The target was a PqqD family protein from the Bacteroidota/Chlorobiota group, possibly a single domain of it.

Target sequence: MPLSFKERKQILKTTNTLELTPVKLQADEVDDENLVTIIYPKFKNEIAKKLIVPRLKSADFRIKLEKFGSAVWMNMDGRKKVHEIIKIVSNEFGDELIQSEERVIKFIFQLYEQKLISFNEINR

Starting antibody Fv, numbered sequentially along each chain: VH: EVQLVESGGGLVQPGGSLRLSCAASGFTSGLYQIHWVRQAPGKGLEWVASITEQLGNMSYADSVKGRFTISADTSKNTAYLQMNSLRAEDTAVYYCAREELNLSFYQDDTTLQYWGQGTLVTVSS VL: DIQMTQSPSSLSASVGDRVTITCRASQSIFEFLAWYQQKPGKAPKLLIYSGSTLQSGVPSRFSGSRSGTDFTLTISSLQPEDFATYYCQQDLFLPYTFGQGTKVEIK

Computed backbone of the complex, before any changes:
């Protein structure tokens, strides 16, 4: 049921980014200050995991988000669309977060390009 | 002092292969994306491929997909571009460029800040 | 893919002239555009990122501006060392795409 590379590219090529529904692909940890750390496995292949990971200091790479990125990440519940997340984060931070639409959209595509999230609309 | 040095360019016949290297030094710890950008003689810049060193995530231009493979060896601070099934239109100077990947809204959104000096690939009979 | 249309393809100007180069994106890229300078035989050098932010060490005679999908690089007083080709590039998402370049020639 996964969409082909060409099909995913076509869906994302549509200009309506605001109607996409982000879905987390990685685990996370949240600290006492509501800052998110995304937990990225160093090896996805089960055979490589068994052969290599026991010889490493850590099985994962940890990506710490600052407060704006943490708020965006925590609002990705698999149900909210991008425009809804922008509204929530903009209301939370007010004037502290300038150009919120532009910044959230760029951040979301960075997360997607790094396989930290996908979108419901292309997970079929 | 930060530095990127490309190597591995040369003359090759159509259908042949080359492997380019991009050795990095002087960079601090961090999440980095390595890009290959090429420039045909007398032409503009064309993005070719990228890899996020620590995560292994790769992307390719349609023009090279299936023929080129980007990889990285973080223990050697080196990225590679394996180029197979080379064509005359692949003739170009190949630059590596390095981008700090900031998952931050306001910090240091400098895109392709660091560039090597390039290595020439000539595909000719 | 986002197409970047750059104009003019070339221009000639005298030292001291004000020079403008424009770049149009085929869709909204917000402010996520960079400008590069490239001299013959050299790698591109980042001048401006995020549409208008000057890279460290770049002379203040360089500036960038945006109106919608139209971006402008301005050199307020052209110097002999500004002979080069200039490229715009969008960095909203991959694949990164470049304008075709503007060659600036000094009279």
């Amino acid at each position: 049921m996964p969409l082909s590379f060409k099909e995913r590219k076509q869906i994302l090529k549509t200009t309506n980014t605001l109607e996409l529904t982000p879905v987390k692909l990685q685990a996370d940890e949240v600290d006492d200050e509501n800052l998110v750390t995304i937990i990225y496995p160093k090896f996805k292949n089960e055979i490589a995991k068994k052969l290599i990971v026991p010889r490493l200091k850590s099985a994962d790479f940890r990506i710490k988000l600052e407060k704006f990125g943490s708020a965006v990440w925590m609002n990705m519940d698999g149900r909210k669309k991008v425009h809804e997340i922008i509204k929530i984060v903009s209301n939370e931070f007010g004037d502290e977060l300038i150009q919120s639409e532009e910044r959230v959209i760029k951040f979301i595509f960075q997360l997607y390009e790094q396989k930290l999230i996908s979108f419901n609309e292309i997970n079929r | 002092e930060v530095q990127l040095v490309e190597s591995g360019g040369g003359l090759v016949q159509p259908g042949g292969s080359l492997r380019l290297s991009c050795a990095a030094s002087g960079f601090t710890s961090g999440l980095y994306q390595i890009h290959w950008v090429r420039q045909a003689p007398g032409k503009g810049l064309e993005w070719v491929a990228s890899i996020t060193e620590q995560l292994g995530n790769m992307s390719y231009a349609d023009s090279v997909k299936g023929r080129f493979t980007i990889s990285a060896d973080t223990s050697k601070n080196t990225a590679y571009l394996q180029m197979n099934s080379l064509r005359a239109e692949d003739t170009a100077v190949y630059y590596c460029a390095r981008e700090e990947l900031n998952l931050s809204f306001y910090q240091d959104d400098t895109t392709l800040q660091y560039w090597g000096q390039g290595t020439l690939v000539t595909v000719s009979s | 893919d986002i197409q970047m249309t750059q104009s003019p393809s070339s221009l000639s100007a005298s030292v001291g002239d004000r020079v403008t180069i424009t770049c149009r994106a085929s869709q909204s890229i917000f402010e996520f555009l960079a400008w590069y300078q490239q001299k013959p035989g050299k790698a591109p050098k980042l001048l401006i990122y995020s549409g208008s932010t000057l890279q460290s060490g770049v002379p203040s005679r360089f500036s960038g501006s945006r109106s919608g999908t139209d971006f402008t690089l301005t050199i307020s007083s052209l110097q002999p060392e500004d002979f080069a080709t200039y490229y715009c590039q969008q960095d909203l998402f991959l694949p990164y795409t470049f304008g075709q370049g503007t060659k600036v020639e000094i009279k």

All structures and binding outcomes below were computed predictions, and none came from an assay.

Mutations: heavy-chain L103->E + Y106->E + light-chain F32->L | predicted binding: weakened relative to the starting design. The pose shifted. In CDR-H3, L103 had rested on target Q110, whereas the glutamate hydrogen-bonded to the backbone of target E66 and G69 but sat near E66's negative charge. Heavy-chain E106 lost the tyrosine's hold on target F68, L97, I98 and R103, and the CDR-L1 leucine traded target R103 for I105. Charge repulsion may have contributed, though no mutation was isolated. The starting design remained the reference, the best so far and the parent of the next mutant.

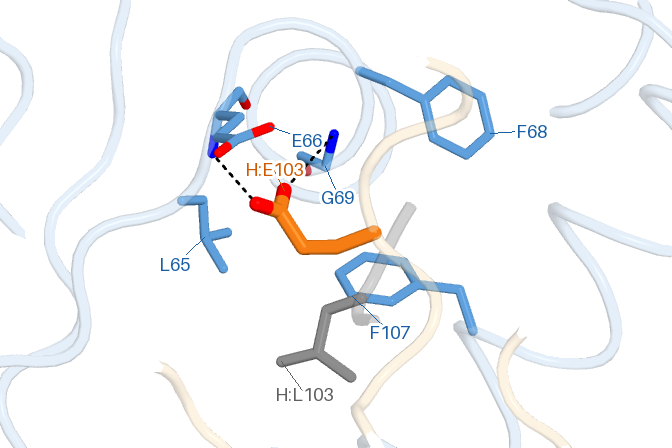
Heavy-chain L103->E near target L65, E66, F68, G69 and F107, with the old binder laid onto the new pose (old side chain gray, new one orange, target residues blue). These views use one predicted model apiece and draw its polar contacts as dashes; some don't hold up in repeat predictions, and the text doesn't count them.

Introduced into the reference, heavy-chain Y106->S + light-chain F30->L + F93->P produced a predicted gain in binding. The serine only grazed target E66 and R103, so the tyrosine's broad contact was evidently dispensable. Light-chain L30 kept the phenylalanine's contacts with target E102 and I105. In CDR-L3, P93 left target F109 and brushed E113, while light-chain L92 took over F109. The contacts did not clearly explain the gain. All three mutations were carried forward.

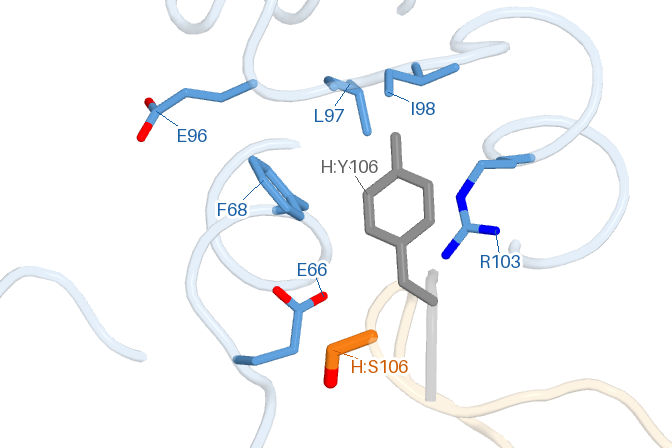
Heavy-chain Y106->S with target E66, F68, E96, L97, I98 and R103.

When heavy-chain N102->L was introduced, the modelled complex was tighter. The CDR-H3 asparagine had offered only a backbone hydrogen bond to target Q110. Leucine kept that bond and nestled against target F107, Q110 and L111, while heavy-chain S104 gained hydrogen bonds to the backbone of target R103 and F107. Covering this largely nonpolar patch with an aliphatic side chain probably accounted for the gain. This mutant became the reference.

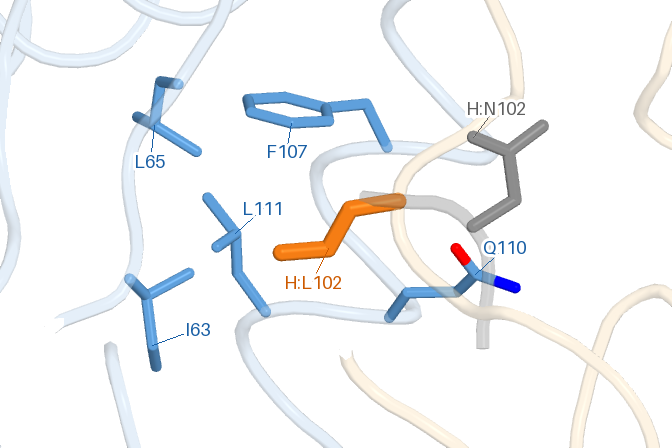
Heavy-chain N102->L with target I63, L65, F107, Q110 and L111.

The binding prediction for light-chain D91->Y was essentially no change. The CDR-L3 aspartate's salt bridge with target K106 gave way to packing and a backbone hydrogen bond with the same lysine. Heavy-chain L102 lost contact with target F107 and Q110, but heavy-chain L103 reached Q110. These exchanges apparently balanced, and D91 was retained.

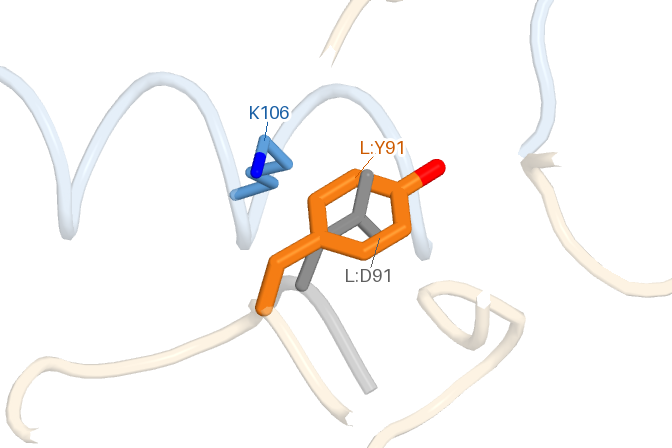
Light-chain D91->Y beside target K106.

Mutations: heavy-chain L55->R + F105->W + light-chain L92->P | predicted binding: greatly weakened relative to the reference. In CDR-H2, L55 had lain against target Y40, F61 and I63. Arginine kept only Y40 of these and hydrogen-bonded to the backbone of target Q114. The CDR-H3 tryptophan preserved the phenylalanine's contacts with target F68, G69, L97, R103, V104 and F107, while the proline gave up target F109. Uncovering hydrophobic surface was a plausible cause, but the blame could not be apportioned. The mutant was dropped.

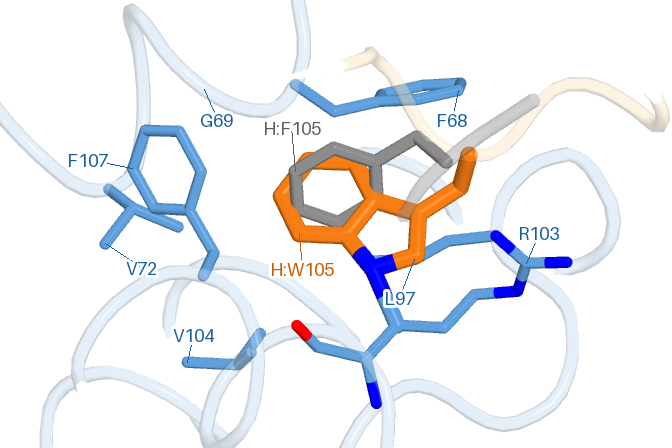
Heavy-chain F105->W among target F68, G69, V72, L97, R103, V104 and F107.

Introduced into the reference, heavy-chain Q54->V produced no net change in predicted binding. Both side chains leaned on target F61 from CDR-H2, suggesting that this contact did not need glutamine's amide. The reference stood.

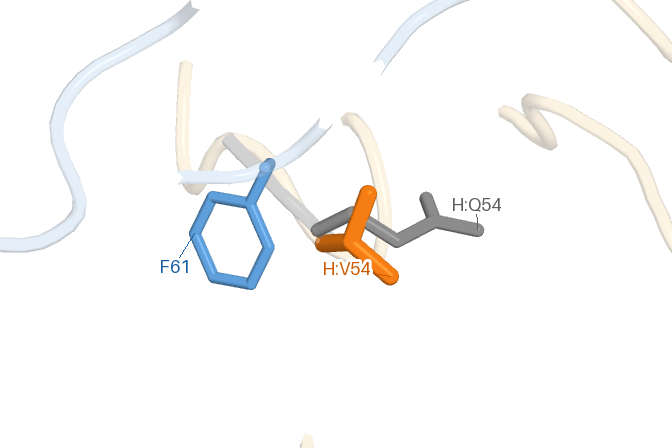
Heavy-chain Q54->V beside target F61.

When heavy-chain L102->G + light-chain F32->I + P93->E were introduced, the modelled complex was much weaker. Glycine, lacking a side chain, lost target Q110 and L111 and scarcely reached F107. Light-chain I32 kept target K106 but lost E102, and the pose shifted. A new salt bridge from light-chain E93 to target K13 did not rescue the combination. The loss fitted a role for the leucine's packing without proving it, and none of the mutations was kept.

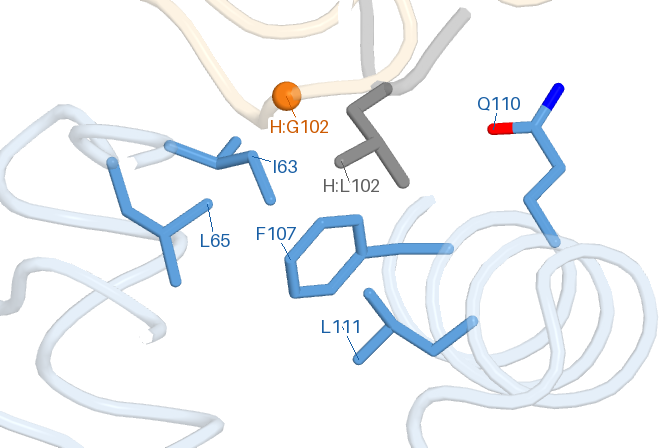
Heavy-chain L102->G with target I63, L65, F107, Q110 and L111.

The binding prediction for heavy-chain D109->V was about level with the reference. The CDR-H3 aspartate had formed a salt bridge with target K106, whereas valine found no stable partner. The backbone of heavy-chain T110 picked up the lysine, which may have compensated. D109 stayed.

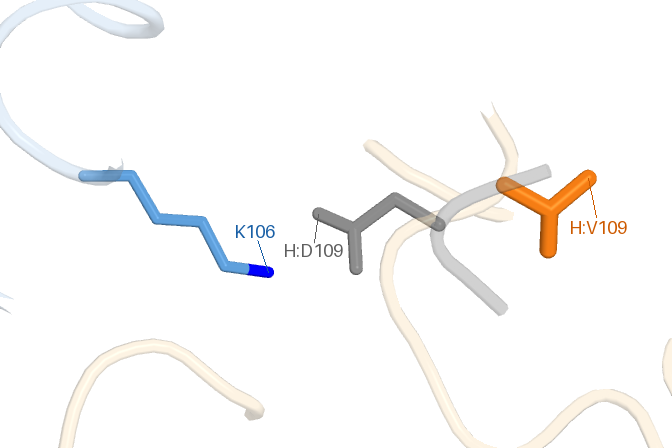
Heavy-chain D109->V near target K106.

Mutation: heavy-chain F105->Y | predicted binding: about unchanged relative to the reference. Tyrosine left most of the phenylalanine's site, including target L97, V104 and F107. It lay instead along target E66, K67 and F68, with its backbone hydrogen-bonded to E66. The loop thus seemed to have an alternative placement of similar merit. The mutation was not adopted.

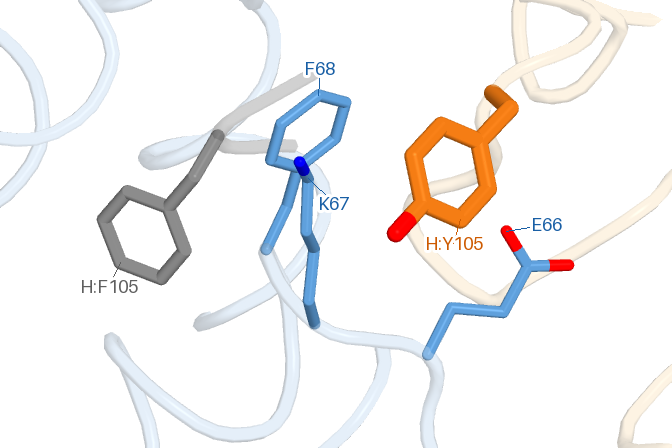
Heavy-chain F105->Y with target E66, K67 and F68, the old binder laid onto the new pose.

Introduced into the reference, heavy-chain L31->I + L55->I + E99->P produced a large predicted loss in binding. In CDR-H1, I31 kept target F61 and added I63, while heavy-chain I55 kept target Y40 and F61 but lost I63. Proline removed E99's faint contact with target Q110, and heavy-chain L101 and L102 slipped off target Q114 and F107, respectively. Proline's constrained backbone may have distorted CDR-H3, although it was not tested alone. The mutant was discarded.

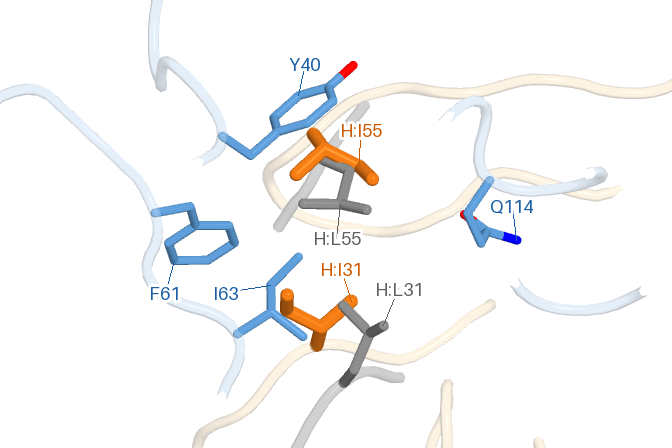
Heavy-chain L55->I + L31->I with target Y40, F61, I63 and Q114.

When heavy-chain S104->T was introduced, the modelled complex was hardly different. Serine had hydrogen-bonded to the backbone of target R103 and F107. Threonine bonded to R103 through its own backbone and still lay against target K106 and F107. The extra methyl appeared to be tolerated without benefit, and S104 remained.

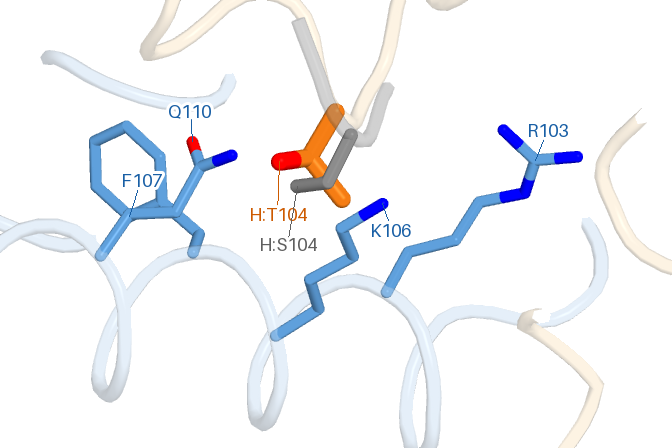
Heavy-chain S104->T with target R103, K106, F107 and Q110.

The binding prediction for heavy-chain L101->V was a loss. Leucine had spanned target Q110 and Q114 from CDR-H3, but the shorter valine only skimmed Q114. Neighboring heavy-chain L102 also let go of target F107 and Q110. Leucine's reach probably helped seat the loop on this helix, and it was retained.

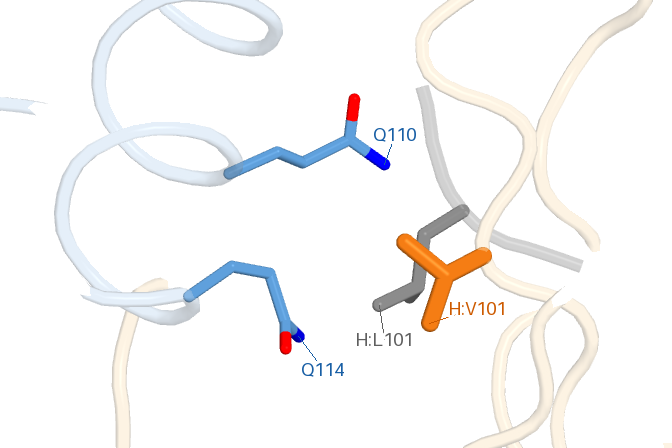
Heavy-chain L101->V beside target Q110 and Q114.

Mutation: heavy-chain L31->A | predicted binding: weakened relative to the reference. Leucine had rested on target F61, whereas alanine made no lasting contact. Heavy-chain Q54 lost F61 too, and heavy-chain L102 lost target F107 and L111. A methyl group was probably too small to cover the aromatic ring and support the surrounding packing. L31 was kept.

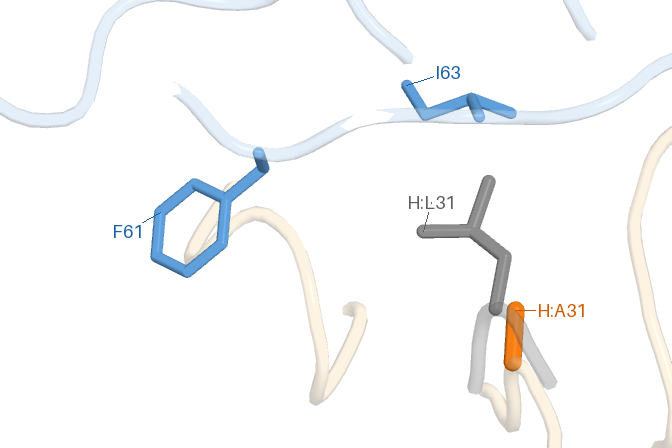
Heavy-chain L31->A near target F61 and I63.

Introduced into the reference, heavy-chain L102->F + light-chain F32->D + D91->N produced a steep drop in predicted binding. Although hydrophobic, the new phenylalanine lost the leucine's patch and merely brushed target Q110, hinting that shape mattered there. Light-chain D32 formed a salt bridge with target K106 but lost E102, while light-chain N91 gave up the original bridge to K106. Heavy-chain S104 also lost its hydrogen bonds. The individual effects could not be separated, and the reference stood.

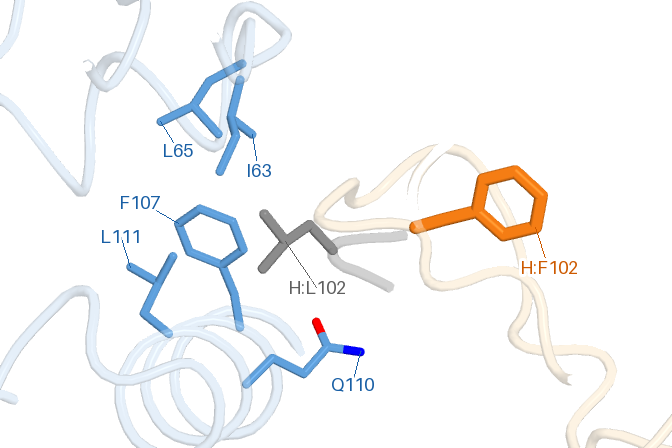
Heavy-chain L102->F with target I63, L65, F107, Q110 and L111.

When heavy-chain N57->K + light-chain F32->K + L92->T were introduced, the complex was predicted to be far weaker. No reliable pose emerged, so the new contacts were unknown. Previously, N57 in CDR-H2 had hydrogen-bonded to target Y40 and Q114 and touched K115, F32 had lain on target E102 and K106, and L92 on target K106 and F109. Placing lysines near the target's own lysines could have caused repulsion. The mutant was dropped.

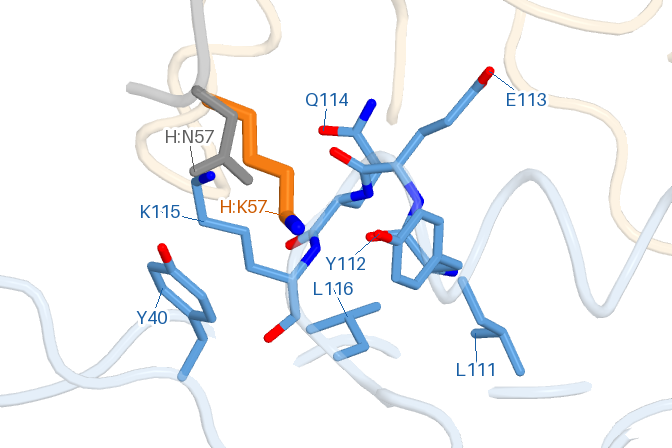
Heavy-chain N57->K near target Y40 and L111 through L116, with the mutant laid onto the earlier design's pose.

The binding prediction for heavy-chain Q54->V + F105->T was a gain. Valine stayed on target F61. Threonine left most of the phenylalanine's site for target K67 and F68, hydrogen-bonding to E66 through both backbone and side chain. The pose shifted: heavy-chain E99 gained a salt bridge with target K106 and a hydrogen bond to Q110, while heavy-chain T52 and N57 lost hydrogen bonds to target Q114. Since Q54->V alone had been neutral, F105->T was the likelier driver, though the two may have cooperated. Tyrosine had reached the same area without a gain, perhaps because its side chain did not bond to E66. Both mutations entered the reference.

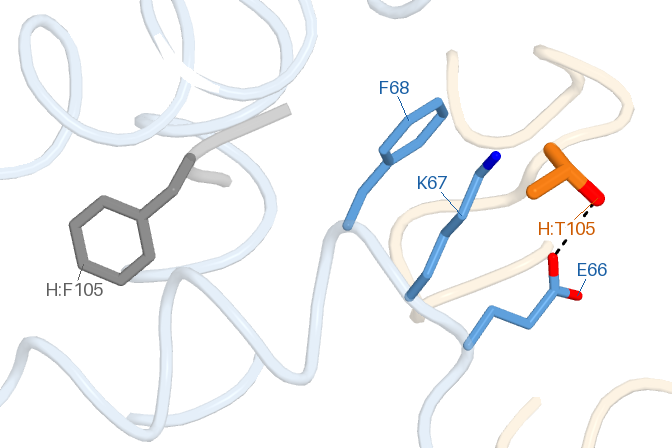
Heavy-chain F105->T with target E66, K67 and F68, the old binder laid onto the new pose.

Mutation: light-chain Y96->V | predicted binding: about unchanged relative to the reference. The CDR-L3 tyrosine had only glanced off target Q110, and valine made no consistent contact. So marginal a contact probably contributed little. Y96 stayed.

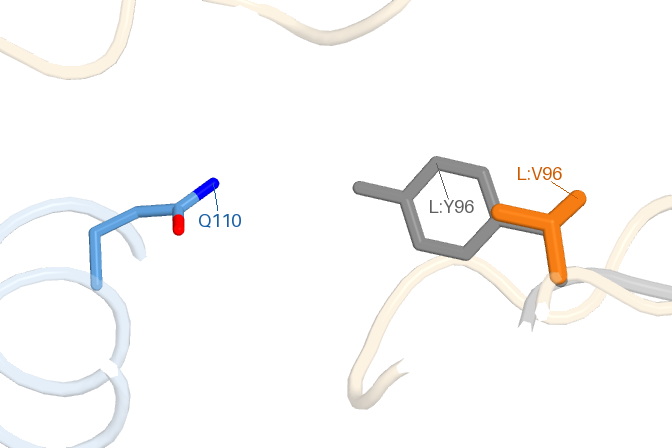
Light-chain Y96->V near target Q110.

The best design overall carried heavy-chain Q54->V + N102->L + F105->T + Y106->S + light-chain F30->L + F93->P. It was predicted to bind far better than the start, and its interface was modelled with confidence.

Final sequence: VH: EVQLVESGGGLVQPGGSLRLSCAASGFTSGLYQIHWVRQAPGKGLEWVASITEVLGNMSYADSVKGRFTISADTSKNTAYLQMNSLRAEDTAVYYCAREELLLSTSQDDTTLQYWGQGTLVTVSS VL: DIQMTQSPSSLSASVGDRVTITCRASQSILEFLAWYQQKPGKAPKLLIYSGSTLQSGVPSRFSGSRSGTDFTLTISSLQPEDFATYYCQQDLPLPYTFGQGTKVEIK

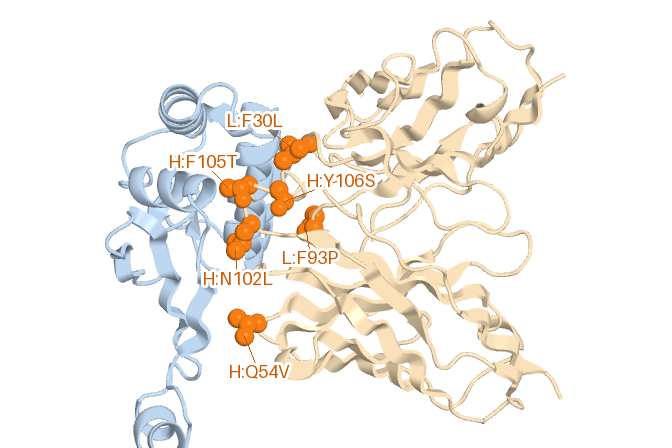
The whole final complex, with the target pale blue, the binder pale orange and side chains that differ from the start as orange spheres.

Overall, the predictions favored aliphatic cover for the target's hydrophobic surfaces. In the final model, heavy-chain L31, V54 and L55 covered the strand patch of target Y40, F61 and I63. Heavy-chain L101 spanned target Q110 and Q114, L102 lay on target I63, L65 and F107, and L103 on target F68, G69, R103 and F107. Single mutations gave the firmest support for leucine at heavy-chain 31, 101 and 102. Light-chain L30, F32 and L92 gathered around target F109.

At the charged sites, the predictions favored a small hydroxyl side chain at heavy-chain 105 for target E66, and a serine served at heavy-chain 106. Acidic residues met the basic helix face, with heavy-chain E99 and light-chain D91 on target K106 and heavy-chain D109 on target R103. However, D91 and D109 had each been replaceable in the earlier pose.

The predictions argued against shortening heavy-chain L31 or L101, or returning heavy-chain 102 to asparagine. Other warnings came only from combined mutations and were less certain: glycine or phenylalanine at heavy-chain 102, proline at heavy-chain 99, replacing light-chain F32, placing charge on the hydrophobic patches, and setting like charges beside target E66, K106 or K115.